# Fitting a minibinder to a purine NTP pyrophosphatase

The surface our binder covers is made of a helical stretch near the target's C-terminus, the edge of a neighboring sheet and the target's N-terminal tip. The target is the non-canonical purine NTP pyrophosphatase of Candidatus Nanoperiomorbus periodonticus, and the binder is a helical miniprotein of 65 residues. Every structure here is computed, and every effect comes from comparing predicted interfaces rather than from measurement.

Target sequence: MVMDSGLFIEELKGFPGIYTKYALDTVGIKRIIEMLNDNFRAYTKRTVVYHDGSVTKAFTSEIWGDLVREPQGDNGRNYDKYFIPDGDDKTIAEMSDDEKSAMIAPVWRELAKWIQRVQSEV

Starting binder: MTKKEQIKENYEIMKIIKNFLKRKRKKFKKLSPEEQKKYGFDEFDPSEDKKLFLKNSLRLFKELQ

Predicted starting complex, target first:
């Protein structure tokens, strides 16, 4: 089972998207954000893929928010210091581990629902 | 939904996923070496988000007790 996440920036037409790790490892998040002028809207997309040799299932969750130019917080990596999710007033990196768990729960909930359906149909 | 109900839900989610993966891991270990090659042995690469969710859901539930 594999989970992957990416940052999709609206003004950049979804860049870096699926290339987020590569873009952050080469250009860096700060320089990417410096490209932005008027639109700081972005979303993070988390995808969980289950595969067991016979079944492949994918579950996706998107979290919209705003990028900031200055990093805030110390509890995170990648773009976590620069992304404020909608409904929150702080970056992911300013969140406690408990707050982060609540934020990412939806994709895991969908996986659990699928597991329960498969088990009940047996 | 209350904070207590959310914590309990996350614990149930964690338990469902953990038990399911445990069963699938047992089945994988019973496969022949040729079948394991075809299945593609990825160590279940625990993303930081997966580790975070599973560990914290159990801890928060225990703290409620």
């Amino acid at each position: 089972m594999v989970m992957d996440s990416g940052l999709f920036i609206e003004e950049l037409k979804g860049f870096p998207g699926i290339y987020t790790k590569y873009a952050l490892d080469t250009v860096g998040i700060k320089r990417i954000i410096e490209m932005l002028n008027d639109n700081f809207r972005a979303y993070t997309k988390r995808t969980v893929v289950y595969h067991d040799g016979s079944v492949t299932k994918a579950f996706t969750s998107e979290i919209w928010g705003d990028l900031v130019r200055e990093p805030q917080g110390d509890n995170g990596r990648n773009y976590d210091k620069y992304f404020i999710p909608d409904g929150d007033d702080k970056t992911i990196a300013e969140m406690s581990d408990d707050e982060k768990s609540a934020m990412i729960a939806p994709v895991w909930r969908e996986l659990a629902k699928w597991i329960q359906r498969v088990q009940s149909e047996v | 939904m209350t904070k207590k109900e959310q914590i309990k839900e996350n614990y149930e989610i964690m338990k469902i996923i953990k038990n399911f993966l445990k069963r699938k891991r047992k089945k994988f270990k019973k496969l022949s070496p040729e079948e394991q090659k075809k299945y593609g042995f990825d160590e279940f690469d625990p993303s930081e988000d997966k580790k975070l969710f599973l560990k914290n859901s159990l801890r928060l539930f225990k703290e409620l007790q």

At the outset, the binder's first helix lies along the target from W108 to Q116, and its third runs from the target's W108 toward D97. Between them, a short helix and loops pass the target's M1 and its Y50 to G53 segment. Each candidate is compared with the parent sequence, the best design so far. Changes always refer to the binder.

## 1. Positions 20 and 21

Is F20->L/L21->H harmful or helpful? Very harmful, by prediction. In the parent sequence, the first helix rests F20 against the target's Y50, W114 and I115, and L21 against its M1. The candidate yields no reliable bound structure. Shrinking one hydrophobic side chain and making its neighbor polar probably undermines this patch, though we cannot divide the blame.

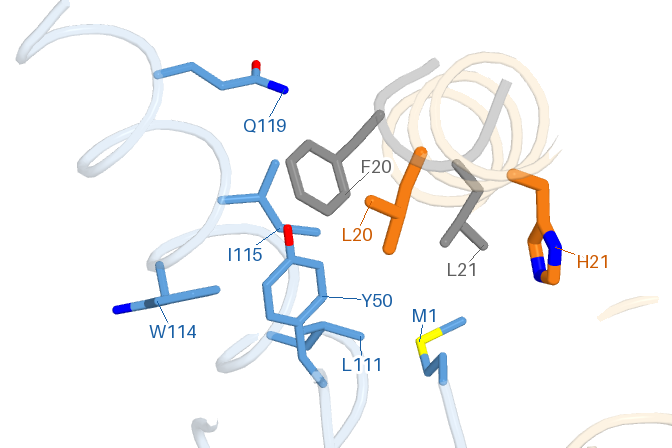
F20->L/L21->H beside the target's M1, Y50, W114 and I115, with old side chains in gray, new ones in orange and target residues in blue. Here and below, any dashes link polar atoms that lie close in one sampled model; the text counts only contacts that most of the models share.

## 2. Position 50

How would you rate K50->F: help, hindrance or neither? A large help to predicted binding. Lysine and phenylalanine both lie against the target's M1 and W108, but the ring presumably suits these greasy neighbors better, with no charge to shelter. The gain comes even though the binder's D49 loses its salt bridge to the target's R46. The parent sequence now carries F50.

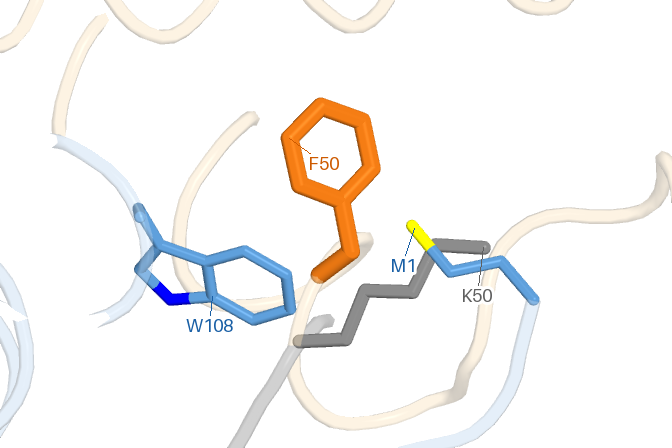
K50->F with the target's M1 and W108.

## 3. Positions 16 and 43

Is there any binding penalty from I16->W/E43->S? Yes, a heavy one is predicted. The binder's I16 fits against the target's A112, I115 and Q116, while its loop residue E43 makes a backbone hydrogen bond to the target's M1. With both replaced, the binder finds no convincing placement. Serine could offer the same backbone bond, so crowding by tryptophan is the likelier cause, but neither change is tested alone.

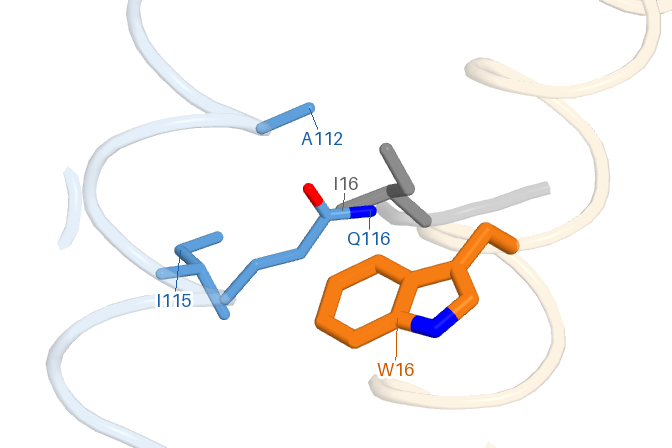
I16->W with the target's A112, I115 and Q116.

## 4. Position 50

Can you tell me whether F50->Y weakens or strengthens the grip? It weakens the modelled grip. Tyrosine meets the same target residues, M1 and W108, so the contacts offer little explanation. Its hydroxyl may be awkward in a nonpolar setting, which would agree with phenylalanine also outperforming lysine here. We keep F50.

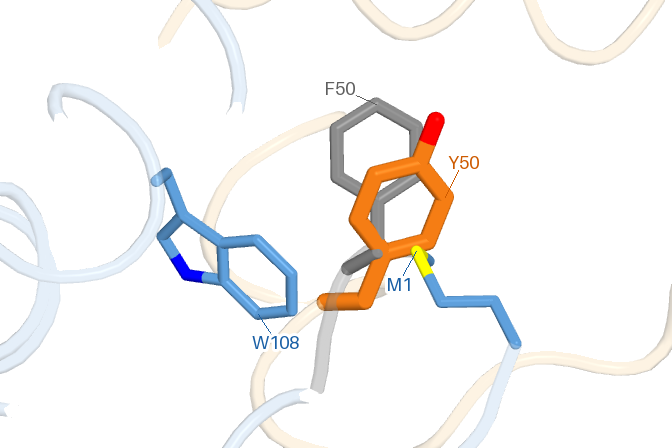
F50->Y with the target's M1 and W108.

## 5. Positions 38 and 49

Does K38->R/D49->E do harm or good? Neither, as far as the prediction goes. The binder's K38 only grazes the target's G53, and arginine finds no lasting partner. At position 49, glutamate does what aspartate does, leaning on the target's M3 and forming a salt bridge with its R77. Both charges are conserved, and the parent sequence stays.

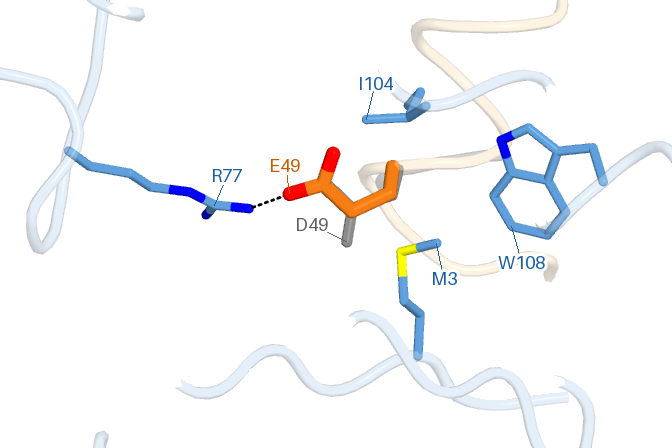
D49->E with the target's M3, R77, I104 and W108.

## 6. Positions 47 and 52

What is your verdict on S47->P/L52->F? It helps predicted binding. Both original residues merely brush the target. Now proline in the binder's loop settles against the target's M1 and M3, and phenylalanine on the third helix spreads across the target's D97, K100, S101 and I104. Each seems to turn a loose approach into real packing, and proline may also stiffen the loop. Their separate shares are unknown, and both go forward.

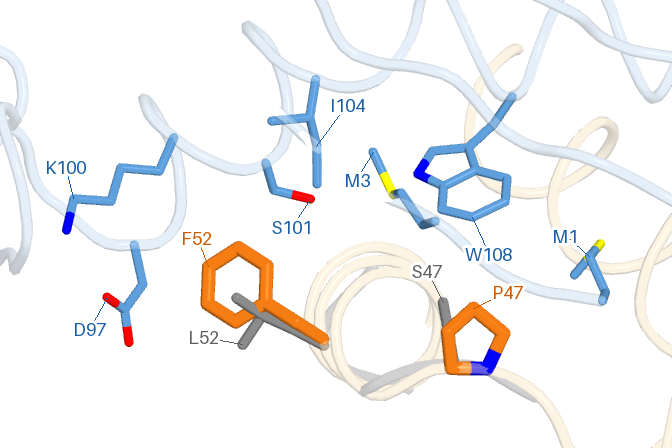
S47->P/L52->F with the target's M1, M3, D97, K100, S101 and I104.

## 7. Positions 9 and 45

Does E9->S/D45->Y cost any affinity? No cost is predicted, and no bonus either. Serine gives up the salt bridge between the binder's E9 and the target's R109, while tyrosine, like the aspartate before it, hardly reaches the target's M1. That bridge therefore seems dispensable, perhaps because water competes for charges at an interface's rim. Neither change is kept.

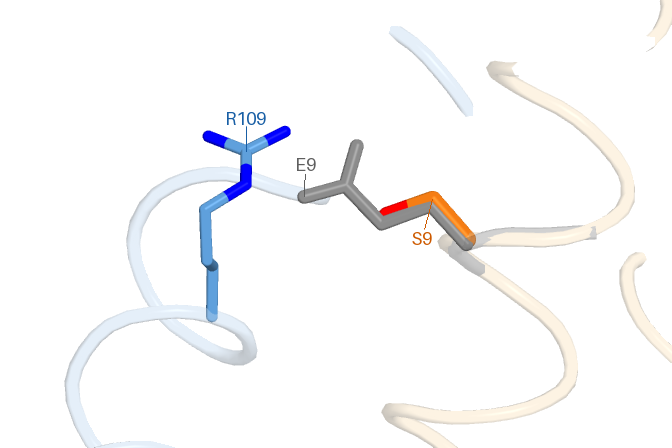
E9->S with the target's R109.

## 8. Positions 43 and 44

Would you expect E43->D/F44->L to loosen or tighten the hold? The modelled hold tightens. Aspartate keeps the backbone hydrogen bond to the target's M1 and adds contact with its H51. Leucine packs against the target's Y50 and D52, as phenylalanine does. Meanwhile the binder's D42 and D45 gain backbone hydrogen bonds to the target's M1. The smaller pair may let the loop nestle closer, and both join the parent sequence.

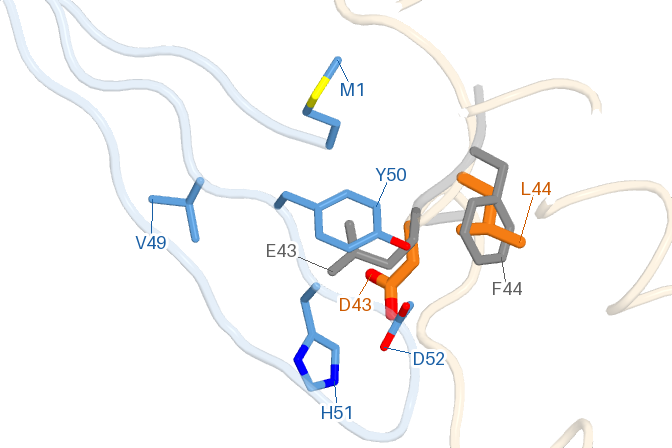
E43->D/F44->L with the target's M1, Y50, H51 and D52.

## 9. Positions 17 and 53

Is I17->Y/F53->L helpful or harmful? Severely harmful, the prediction says. The binder's I17 sits among the target's W108, L111, A112 and I115, and its F53 covers the target's I104, A105 and W108. The candidate has no dependable binding arrangement. Enlarging one side chain and shrinking the other plausibly spoils the fit around that tryptophan from both helices at once.

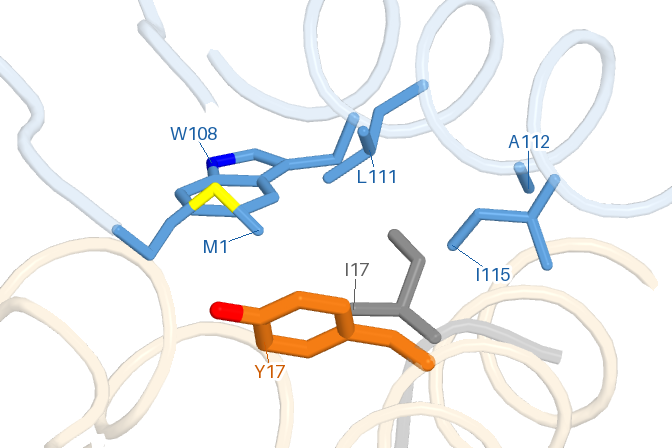
I17->Y with the target's W108, L111, A112 and I115.

## 10. Position 9

Where would you place E9->Y: gain, loss or draw? A loss in predicted binding. Tyrosine lies against the target's R109 in place of the salt bridge, and farther off the binder's D42 and D45 lose their backbone bonds to the target's M1. Since serine appears tolerated here, the missing charge is an insufficient explanation. Perhaps the bulky ring shifts how the binder sits.

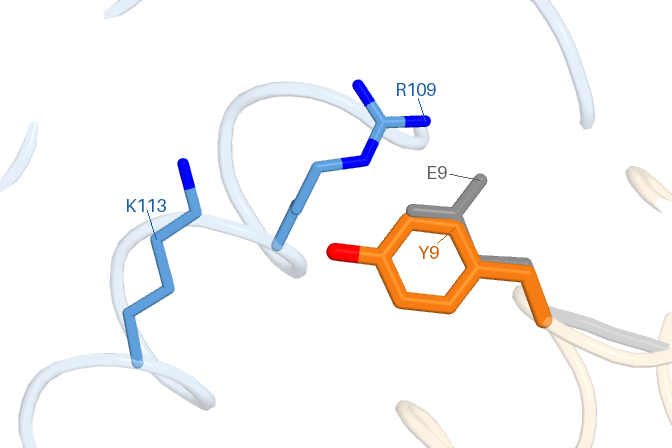
E9->Y with the target's R109 and K113.

## 11. Positions 17 and 23

Do we pay a price for I17->Y/R23->N? Yes, a steep one in computed affinity. Tyrosine retains the target's L111 and reaches its M1, but abandons isoleucine's other partners, W108, A112 and I115. Position 23 only skims the target's Q119 with either side chain. Both candidates with Y17 fare very badly, suggesting that the ring is too large for this spot, although it never appears alone.

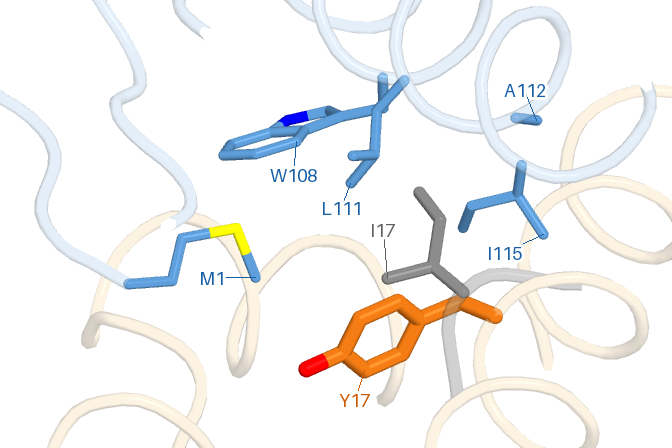
I17->Y with the target's M1, W108, L111, A112 and I115.

## 12. Positions 16 and 24

Could you say whether I16->M/K24->Y strengthens or weakens binding? It is predicted to weaken it. Methionine keeps isoleucine's partners on the target, A112, I115 and Q116. Tyrosine trades lysine's salt bridge with the target's D52 for packing on its M1 and Y50 to D52, plus hydrogen bonds to the backbone of its M1 and H51. Yet the binder's I17 slips off the target's A112 and I115. New contacts at the edge apparently fail to repay a disturbed center.

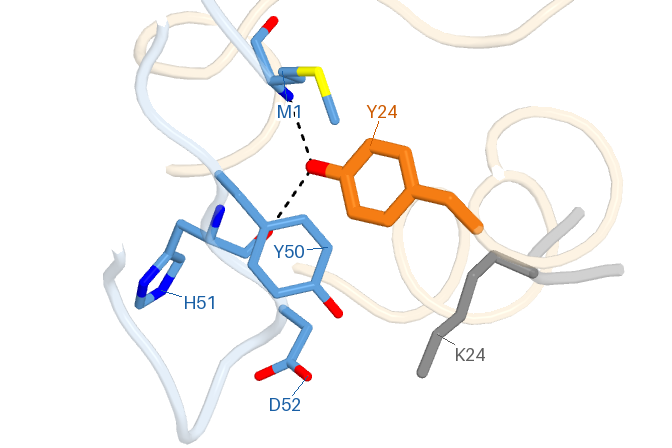
K24->Y with the target's M1, Y50, H51 and D52.

## 13. Positions 53 and 56

Is F53->M/N56->D for better or for worse? For worse, in the model. Methionine still covers the target's I104, A105 and W108, though without a rigid ring. Asparagine rests on the target's D97 and S101, whereas aspartate hydrogen-bonds to S101 but brings a negative charge close to the target's D98. The binder's F52 also loses most of its packing. Repulsion, poorer filling or both could be responsible.

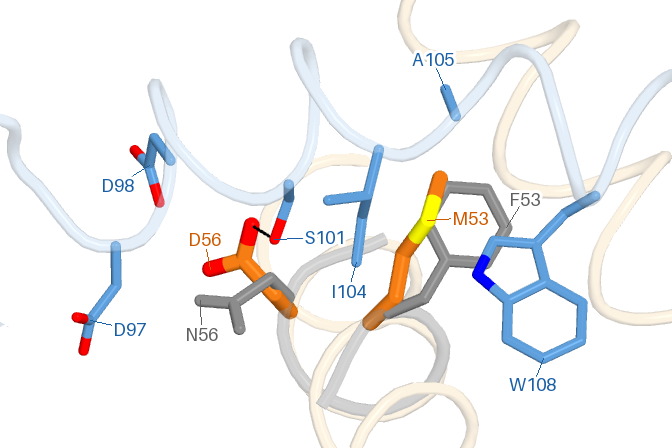
F53->M/N56->D with the target's D97, D98, S101, I104, A105 and W108.

## 14. Positions 9 and 20

How do you rate E9->D/F20->A? It hurts predicted binding. Aspartate preserves the salt bridge to the target's R109. Alanine, however, reaches only the target's I115, giving up phenylalanine's contacts with its Y50 and W114, and the binder's K24 loses its bridge to the target's D52. The missing ring is the likelier culprit, consistent with the poor showing of the candidate carrying L20.

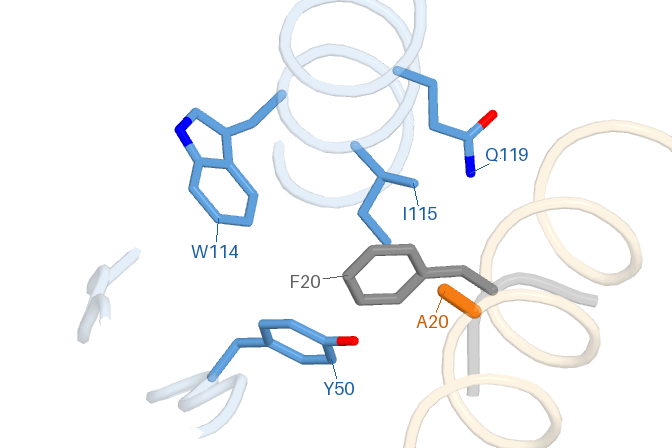
F20->A with the target's Y50, W114, I115 and Q119.

## 15. Positions 43 and 47

Any penalty from D43->N/P47->A? Yes, predicted affinity falls. Asparagine maintains the backbone bond to the target's M1 but loses aspartate's contact with its H51. Alanine touches the target's V2 instead of the M1 and M3 that proline covers. Both changes disturb features that arrived with earlier gains, which suggests that the loop's exact shape matters, without telling us which residue matters more.

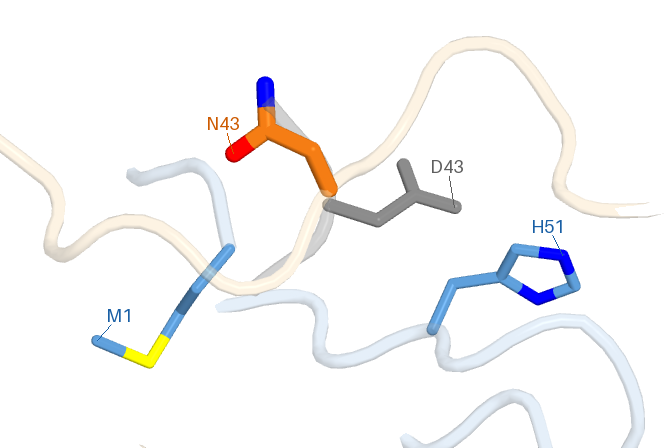
D43->N with the target's M1 and H51.

## 16. Position 49

Will D49->E on its own weaken or strengthen the grip? Neither, for the computed grip is essentially unchanged. Glutamate stays on the target's M3, switches its salt bridge from the target's R77 to R46, and reaches the target's I104 and W108, hydrogen-bonding to the latter. Either acid evidently finds an arginine, and the extra contacts bring no clear benefit. We keep D49.

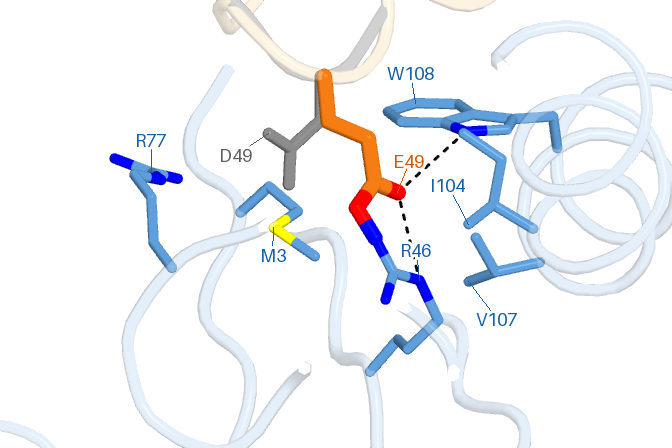
D49->E with the target's M3, R46, R77, I104 and W108.

## 17. Positions 38 and 50

Is K38->R/F50->Y a help or a harm? A harm, going by the prediction. Arginine lets go of the target's G53. Tyrosine keeps phenylalanine's contact with the target's W108 and adds its M1, but the binder's D42 and D43 lose their backbone bonds to that methionine. Because F50->Y is unfavorable alone, while K38->R has appeared in a neutral pair, the hydroxyl is again the main suspect.

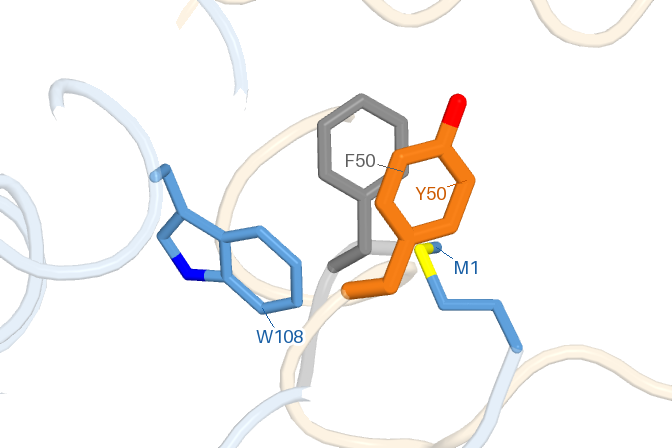
F50->Y with the target's M1 and W108.

## What the target asks of a binder

The best design is candidate 8, which carries E43->D/F44->L/S47->P/K50->F/L52->F. It has a confidently modelled interface and is predicted to bind far better than the start.

Final binder: MTKKEQIKENYEIMKIIKNFLKRKRKKFKKLSPEEQKKYGFDDLDPPEDFKFFLKNSLRLFKELQ

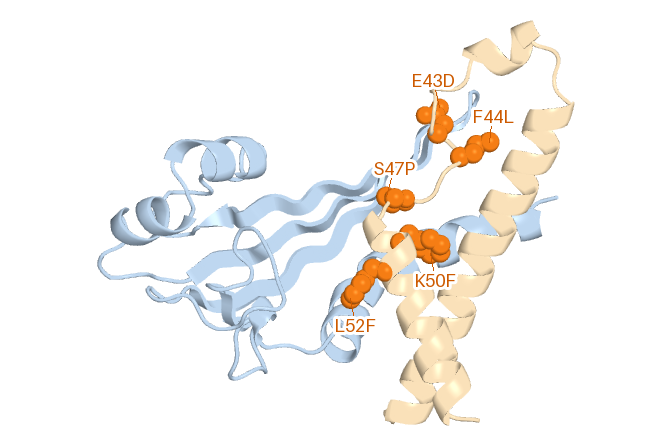
The whole final complex, with the target in pale blue, the binder in pale orange and side chains that differ from the start as orange spheres.

The predictions favor a closely fitted hydrophobic center along the target's W108 to I115. The binder supplies it with aliphatic I13, I16 and I17 and aromatic F20 on the first helix, and F50 and F53 on the third. The clearest single lesson is phenylalanine at 50, preferred to both lysine and tyrosine.

Around that center, the predictions favor the binder's F52 reaching toward the target's K100 and I104, and a loop with D43, L44 and P47 whose backbone pairs with the target's M1. This support comes from paired changes. The outer charges seem more forgiving, since binder position 49 accepts either acid and the salt bridge from position 9 appears optional.

The modelled results argue against large rings at binder positions 9, 16 and 17, smaller or more flexible replacements for F20 and F53, and an acid at 56 beside the target's D98, though most of these warnings also rest on pairs. Above all, they disfavor adding contacts at the edge when the central packing loosens in return.